Fitting a minibinder to a strand edge and its neighboring helix

An exposed β-strand edge poses a double problem for a binder: its backbone amides and carbonyls need hydrogen-bond partners in register, while the side chains around it need a complementary surface. On the polymerase nucleotidyl transferase domain-containing protein from Candidatus Shapirobacteria, such an edge lies beside a helix bearing both greasy and charged residues.

The target sequence, possibly a single domain of the protein: MRKTVDVIRKDAFRLTVIPGCLRVIGYGSYFRIPDRFDEDRSDIDLCVEVERDVLEAMPVLRKLENAGLKMGQGSGEYHVWILNEDSLRPSRITGQMHEHSKAIVRDGVILWSRR

The starting binder, 74 residues long: MERVSREELEALGKVVAAKVYKEDGVLVAVVITKSGRIFLIILDEGTYYVAPANEEALRRGNRRRVREYLRRRR

A model of the two together, with the target as the first chain:
Amino acid sequence: MRKTVDVIRKDAFRLTVIPGCLRVIGYGSYFRIPDRFDEDRSDIDLCVEVERDVLEAMPVLRKLENAGLKMGQGSGEYHVWILNEDSLRPSRITGQMHEHSKAIVRDGVILWSRR
Amino acid sequence: MERVSREELEALGKVVAAKVYKEDGVLVAVVITKSGRIFLIILDEGTYYVAPANEEALRRGNRRRVREYLRRRR
């Protein structure tokens, strides 16, 4: 059973509990080539963009433990990247994170945004 | 994987990126610190475990090490 975009937007909202959350972005094959998305072989990729200098491992883990989101490695489950806002700026796409940042910039669909 | 206290986990400092997923009831994060170090973190029923990790873990979630942890837990 394939998740709809409406379901994904509702699930993405649960990620807004992450401190400093600015946006939740869908990327990866579901959003790049939705007609070819193979839910039997692929996760659904979500990115949470956060304010710079706010992100710490423990608050994220505690918030997501309680969020009730089905995150996992299985088909149709979510792989969640949490990146500070500097990691997605064009001048910052190089380095260790560059493949994920490139995919997010290339394919990203904003599912939720703070004003 | 070494068990760590909350204070030891906080001593890793701010991170610039985290990849998070859940597998068999544990929450897994692969993080990059501001200093550029990469760590695998497992949260299992309130207990934190940490190990050094590498760039492959960022891409694949370090599945072998997580599966090994889950096997030993059971």

All structures and binding effects described here were computed, not measured.

At the start, the binder's first strand and the loop before it made backbone hydrogen bonds from Val15, Val16, Ala18, Val20 and Lys22 to target Leu55, Asn84, Ile82, Val80 and Met71, respectively. The binder's sheet covered Leu61, Leu64 and Glu65 of the target helix, and its first helix met target Met58. Each step made replacements in the current lead, the best binder up to that point.

The first step was Val16→Gln, which on its own appeared neutral for predicted binding. Glutamine kept this strand position's backbone hydrogen bond with target Asn84, an interaction that needs no particular side chain. The starting design remained the current lead.

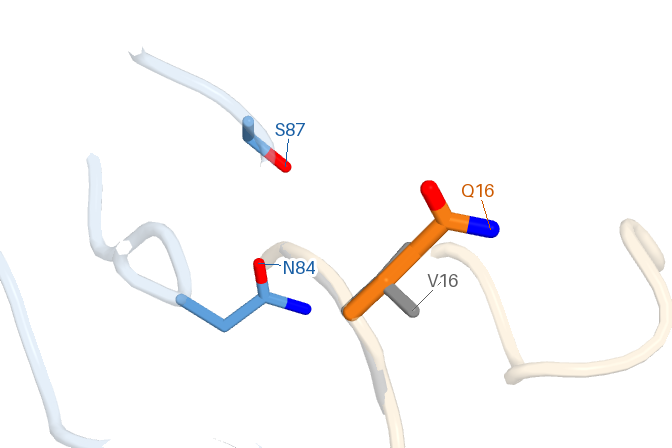
Val16→Gln beside target Asn84 and Ser87, with the old side chain gray, the new one orange and target residues blue. These views use one predicted model apiece and draw its polar contacts as dashes; only those that persist from model to model count as bonds in the text.

With Leu58→Asp, in the binder's second helix, modelled binding came out about equal to the current lead's. Leucine had rested against target Trp81, whereas aspartate found no lasting partner. That hydrophobic contact was apparently dispensable, but the replacement was not kept.

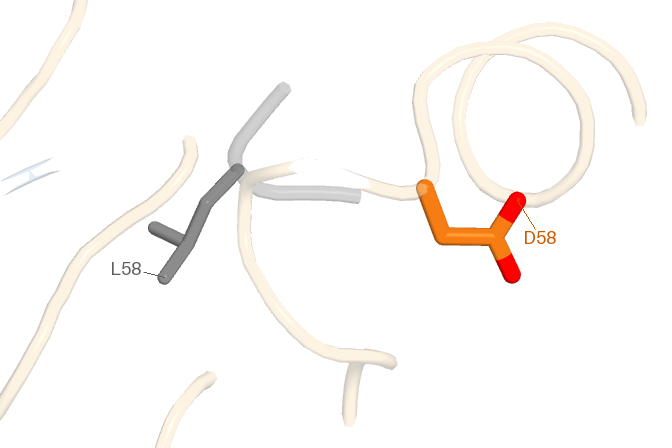
Leu58→Asp, with the old binder laid onto the new pose and no target residue near enough to draw.

Binding-wise, the Lys14→Glu variant was predicted to be unchanged. The loop lysine had formed a salt bridge with target Glu56 and a hydrogen bond to the Asp53 backbone. Glutamate gave these up and bonded to target Asn84, which may have offset the loss. Lysine stayed.

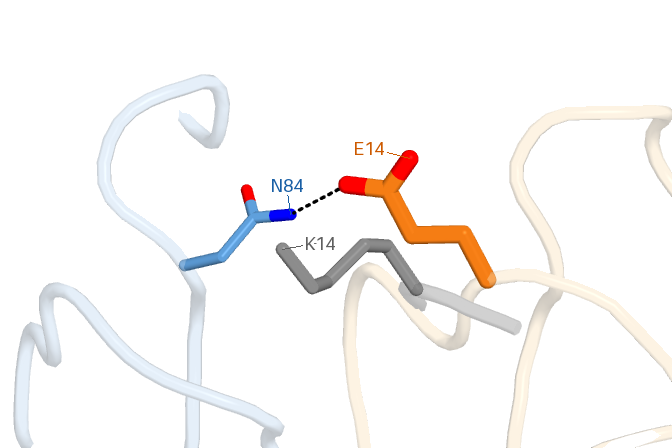
Lys14→Glu near target Asn84, with the old binder laid onto the new pose.

Taken together, Lys19→Ala, Ala29→Glu and Arg63→His appeared to disfavor predicted binding strongly, and were dropped. The original residues had touched target His79 and Trp81, Leu61, and Gln73, respectively; the variant could not be placed reliably. Pressing a carboxylate against target Leu61 is a plausible cost, although the replacements were not separated.

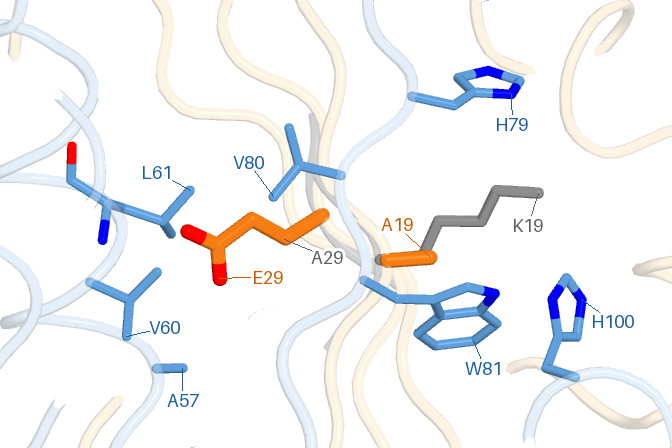
Lys19→Ala and Ala29→Glu laid onto the earlier pose, near target Leu61, His79 and Trp81.

With Lys22→Tyr, computed binding came out stronger, and the variant became the current lead. Lysine, toward the end of the first strand, had offered target Met71 only a backbone hydrogen bond. Tyrosine preserved it and also packed against the methionine, suggesting that the ring added useful surface where the chains were already aligned.

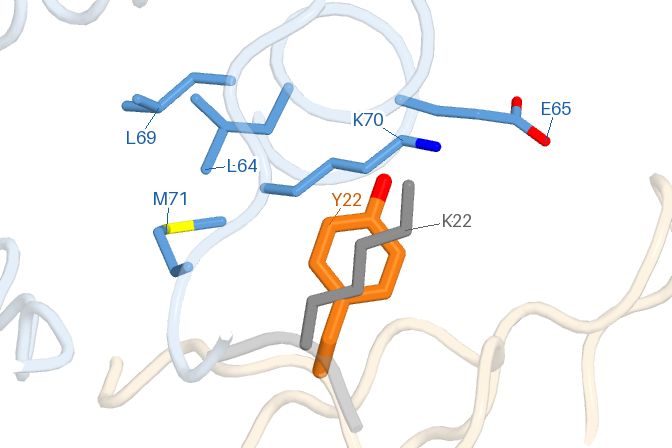
Lys22→Tyr among target Leu64, Glu65, Leu69, Lys70 and Met71.

The variant combining Lys19→Tyr, Val20→Trp and Leu27→Tyr was severely impaired in modelled binding and was discarded. Binder Lys19 had lain on target Trp81, Val20 against target Leu64 and Met71, and Leu27 along the target helix. No dependable pose emerged. So much aromatic bulk may have crowded the paired strands apart, but no single ring can be blamed.

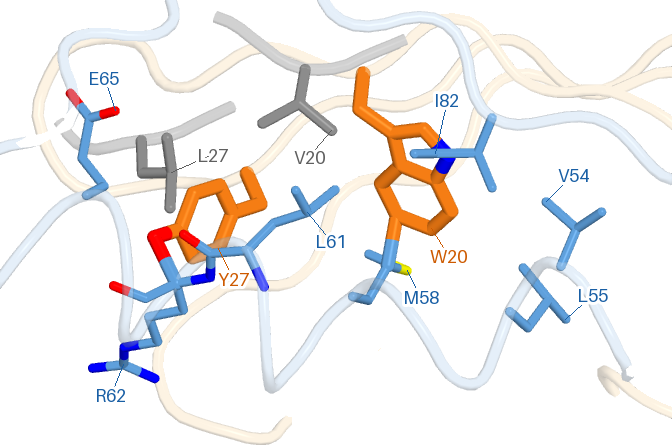
Val20→Trp and Leu27→Tyr with target residues including Met58, Leu61, Glu65 and Ile82.

As a group, Val15→Leu, Val16→Gln and Gly61→Met appeared to favor predicted binding, and all were carried forward. Leu15 retained valine's contacts with target Leu55 and Glu56 and reached on to Ala57. Gln16 kept the existing backbone bonds, while Met61, in the second helix, met target Gln73 where glycine had made no steady contact. Since Val16→Gln had been neutral earlier, the added packing is the likelier explanation, though its shares cannot be assigned.

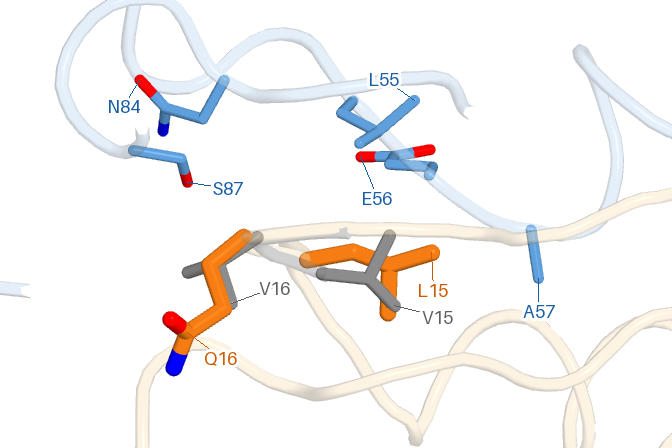
Val15→Leu and Val16→Gln beside target Leu55, Glu56, Ala57, Asn84 and Ser87.

With Lys19→Asn, expected binding came out level with the current lead's. Lysine's long chain had lain across target His79 and Trp81. Asparagine kept the tryptophan contact and hydrogen-bonded to target Gln73 and the Val80 backbone, apparently an even trade of packing for polar bonds. It was not adopted.

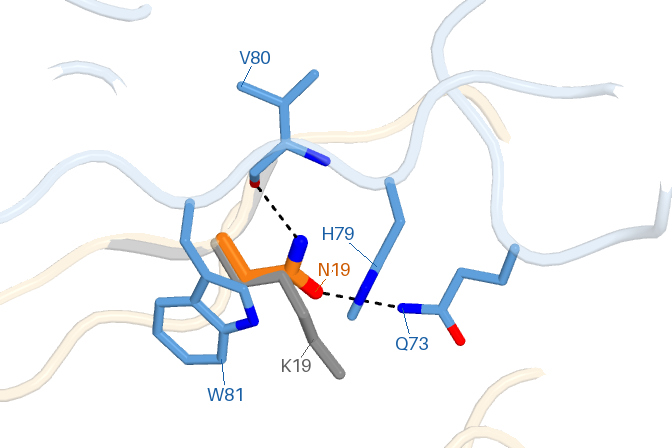
Lys19→Asn with target Gln73, His79, Val80 and Trp81.

Predicted binding was badly impaired in the variant carrying Leu9→Phe, Leu15→Met and Glu23→Ser, which was set aside. The binder shifted: position 9, in its first helix, left target Ala57 and Met58 for Leu55, and Met15 still touched that leucine but lost the backbone bond to it. Position 23 had no stable contact either way, so disturbed packing at 9 or 15 seems the more probable cause.

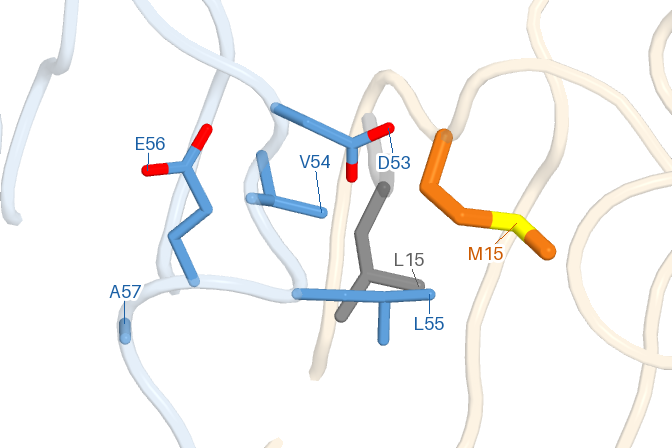
Leu15→Met beside the target stretch from Asp53 to Ala57.

Taken on its own, Leu27→His appeared to favor computed binding, and it entered the current lead. On the binder's second strand, leucine had touched target Leu61 and Glu65; histidine lay against Leu64 and Glu65. Binder Gly46 gained a backbone hydrogen bond to target Glu65, while binder Tyr22 lost its bond to that residue and moved its packing from target Met71 to Lys70. A flat, polar ring may suit this boundary between greasy and charged surface.

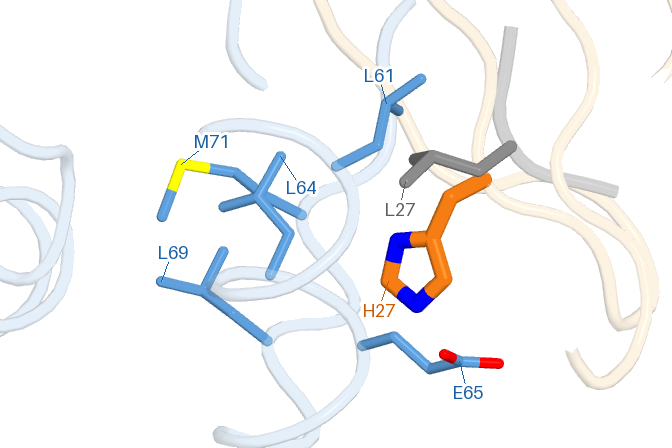
Leu27→His among target Leu61, Leu64, Glu65, Leu69 and Met71.

With Leu43→Arg, on the third strand, modelled binding came out about the same. Arginine preserved the packing on target Leu61 and Glu65, reached Arg62 and formed a salt bridge with Glu65, but the bond from binder Gly46 disappeared. The ion pair perhaps only repaid that loss and the cost of shedding water. Leucine was retained.

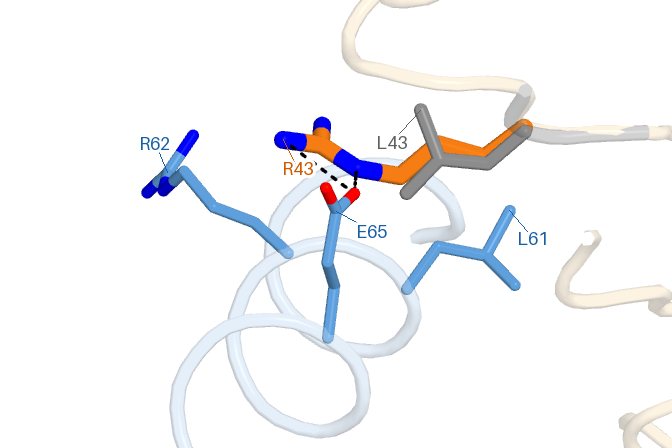
Leu43→Arg against target Leu61, Arg62 and Glu65.

Binding-wise, the variant with Lys19→His, Glu45→Asp and Glu55→Gln was computed to be unchanged, and it was not kept. His19 still covered target His79 and Trp81, bonding to the Val80 backbone instead of to Gln73 and His79. The two binder glutamates had only grazed the target, so there was probably little to lose there.

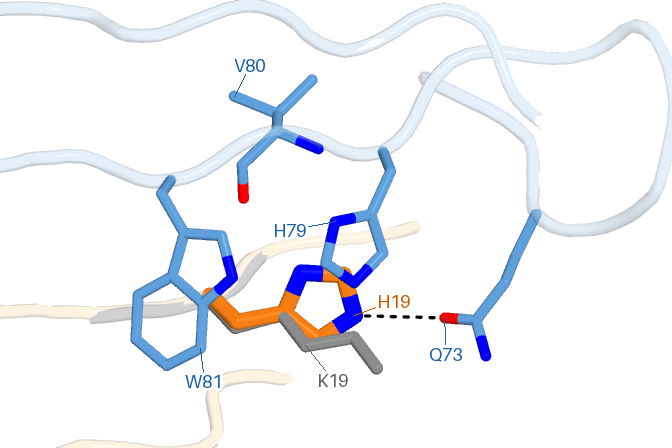
Lys19→His with target Gln73, His79, Val80 and Trp81.

By itself, His27→Thr appeared to disfavor predicted binding, so histidine stayed. Threonine touched target Leu61 but neither Leu64 nor Glu65, and binder Val20 and Tyr22 lost their packing on target Val80 and Lys70. The short, branched side chain presumably could not span the space the ring had filled.

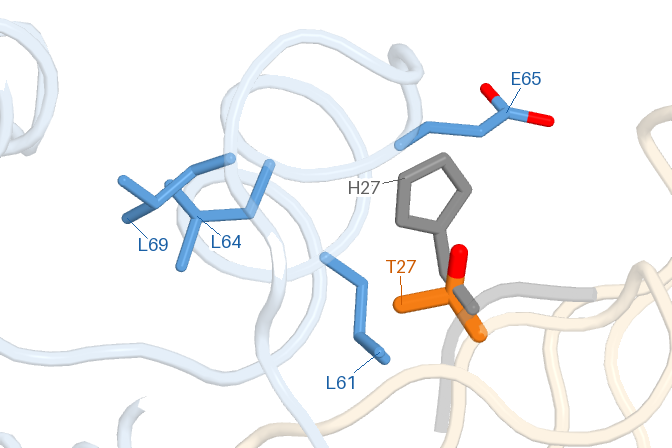
His27→Thr near target Leu61, Leu64, Glu65 and Leu69.

With Lys14→Val, Val20→Ile and Glu55→Ala, computed binding came out far weaker, and the current lead stood. Val14 lost lysine's hold on target Asp53 and Glu56, Ile20 lacked the backbone bond to target Val80, and Ala55 touched target Gln96. The binder moved, its first helix leaving target Met58. As positions 14 and 55 had tolerated other replacements, extra bulk at 20 is a reasonable but unproven suspect.

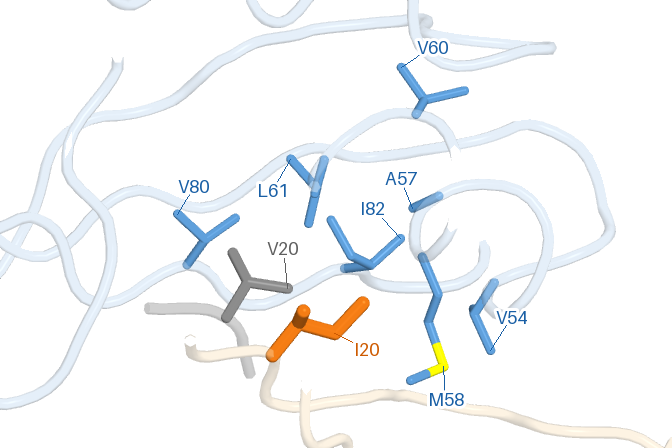
Val20→Ile with target residues including Leu61, Val80 and Ile82.

The variant bearing Leu9→Gln, Leu15→Gln and Ile32→Pro was greatly impaired in predicted binding and was rejected. It had no trustworthy pose to inspect. The glutamines put polar amides where leucines had covered target Met58 and Leu55 through Ala57. Proline replaced a side chain that had touched target Met97 and, lacking a backbone NH, may also have disrupted the binder's second strand.

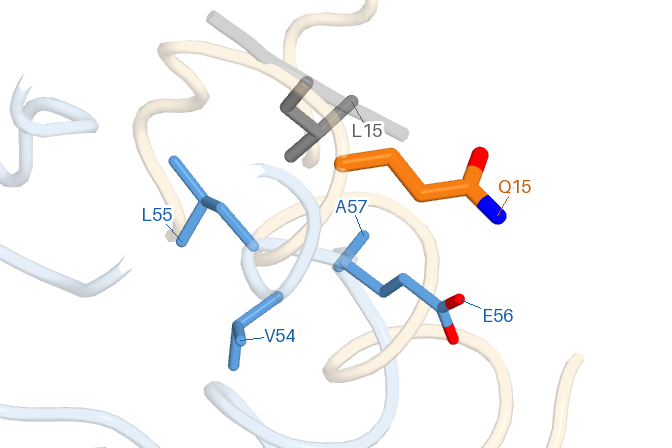
Leu15→Gln laid onto the earlier pose, beside target Val54 through Ala57.

Together, Ala17→Val, Val30→Ile and Ile32→Arg appeared to disfavor modelled binding heavily, and none was kept. Binder Ala17 had sat against target Trp81 and Met97, Ile32 had shared that methionine, and Val30 had merely brushed the tryptophan. The variant's placement was uncertain, so crowding at 17 and an unwelcome charge at 32 remain conjectures.

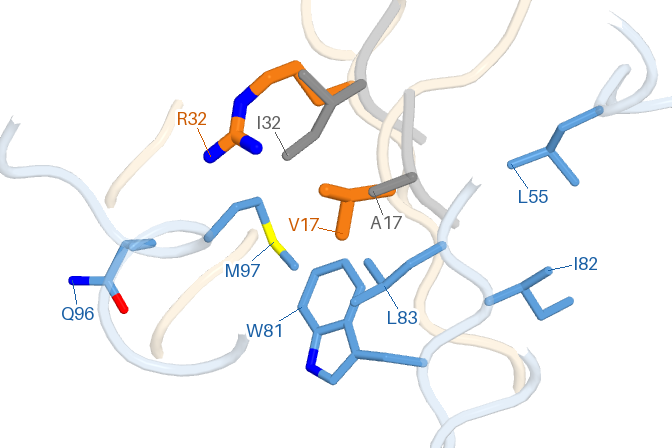
Ala17→Val and Ile32→Arg laid onto the earlier pose, near target Trp81, Leu83 and Met97.

With Val28→Ile, Leu43→Met and Glu55→Asp, expected binding came out about equal, leaving the current lead in place. Methionine covered target Leu61 and Glu65 as leucine had, and binder positions 28 and 55 hardly engaged the target before or after. Binder Gln16 and Gly46 lost their bonds to target Ser87 and Glu65 at no evident cost.

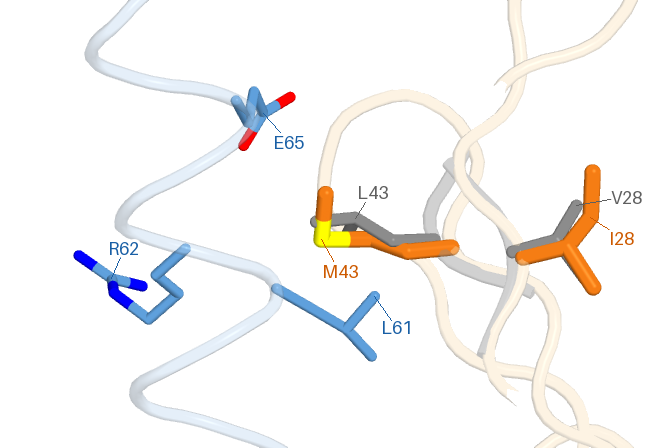
Leu43→Met and Val28→Ile with target Leu61, Arg62 and Glu65.

Binding-wise, the Leu15→Ser variant was predicted to be severely impaired, and it was not adopted. Leucine had packed along target Leu55, Glu56 and Ala57 while its backbone bonded to Leu55 and Asn84. Serine only skimmed this surface, the pose changed, and the binder's first helix came off target Met58. This isolated replacement suggests that a nonpolar side chain holds the loop where its backbone can pair.

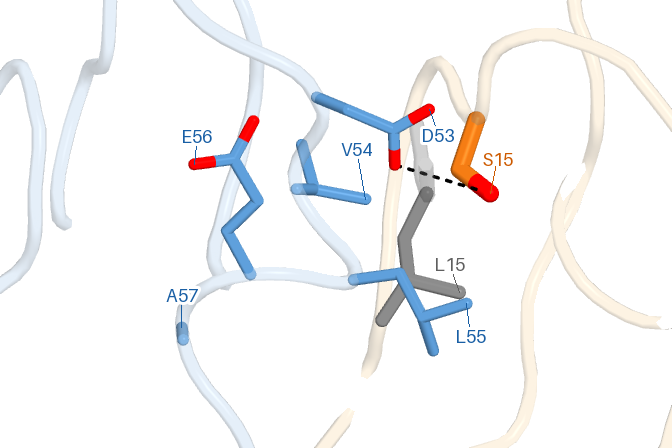
Leu15→Ser beside target Asp53 through Ala57.

The best design overall was the one completed by Leu27→His, which also carried Val15→Leu, Val16→Gln, Lys22→Tyr and Gly61→Met. Its predicted binding was far better than that of the starting design, and its interface was modelled with confidence.

Its sequence: MERVSREELEALGKLQAAKVYYEDGVHVAVVITKSGRIFLIILDEGTYYVAPANEEALRRMNRRRVREYLRRRR

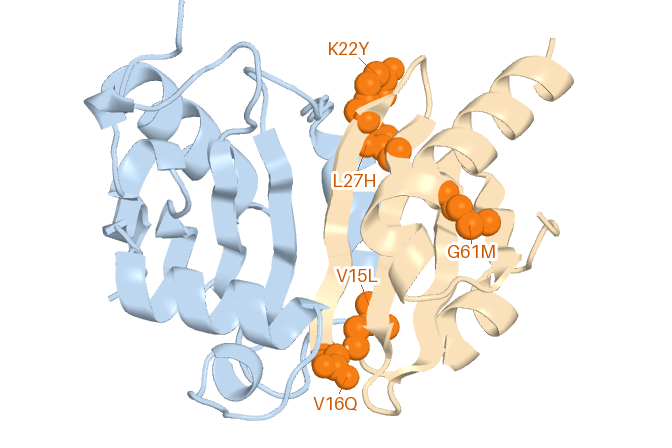
The whole final complex, with the target pale blue, the binder pale orange and side chains that differ from the start as orange spheres.

The predictions favored a binder whose residues 15 to 22 paired backbone to backbone with the target, supported by closely fitted side chains. On the binder, that meant leucine at 15 against target Leu55 through Ala57, tyrosine at 22 beside target Lys70 and Met71, and histidine at 27 against target Leu64 and Glu65. The best design also kept compact Ala17, Val20 and Ala29, with Leu9 on target Met58 and Ile32 on target Met97, although these binder positions were varied only in combinations.

Binder positions 14, 16, 19, 43 and 58 each accepted different chemistry, and new hydrogen bonds or a salt bridge there brought no clear predicted gain. The clearest things to avoid were serine at 15 and threonine in place of histidine at 27. More tentatively, the predictions argued against extra bulk at 17 or 20, charge at 29 or 32, and proline within the binder's sheet.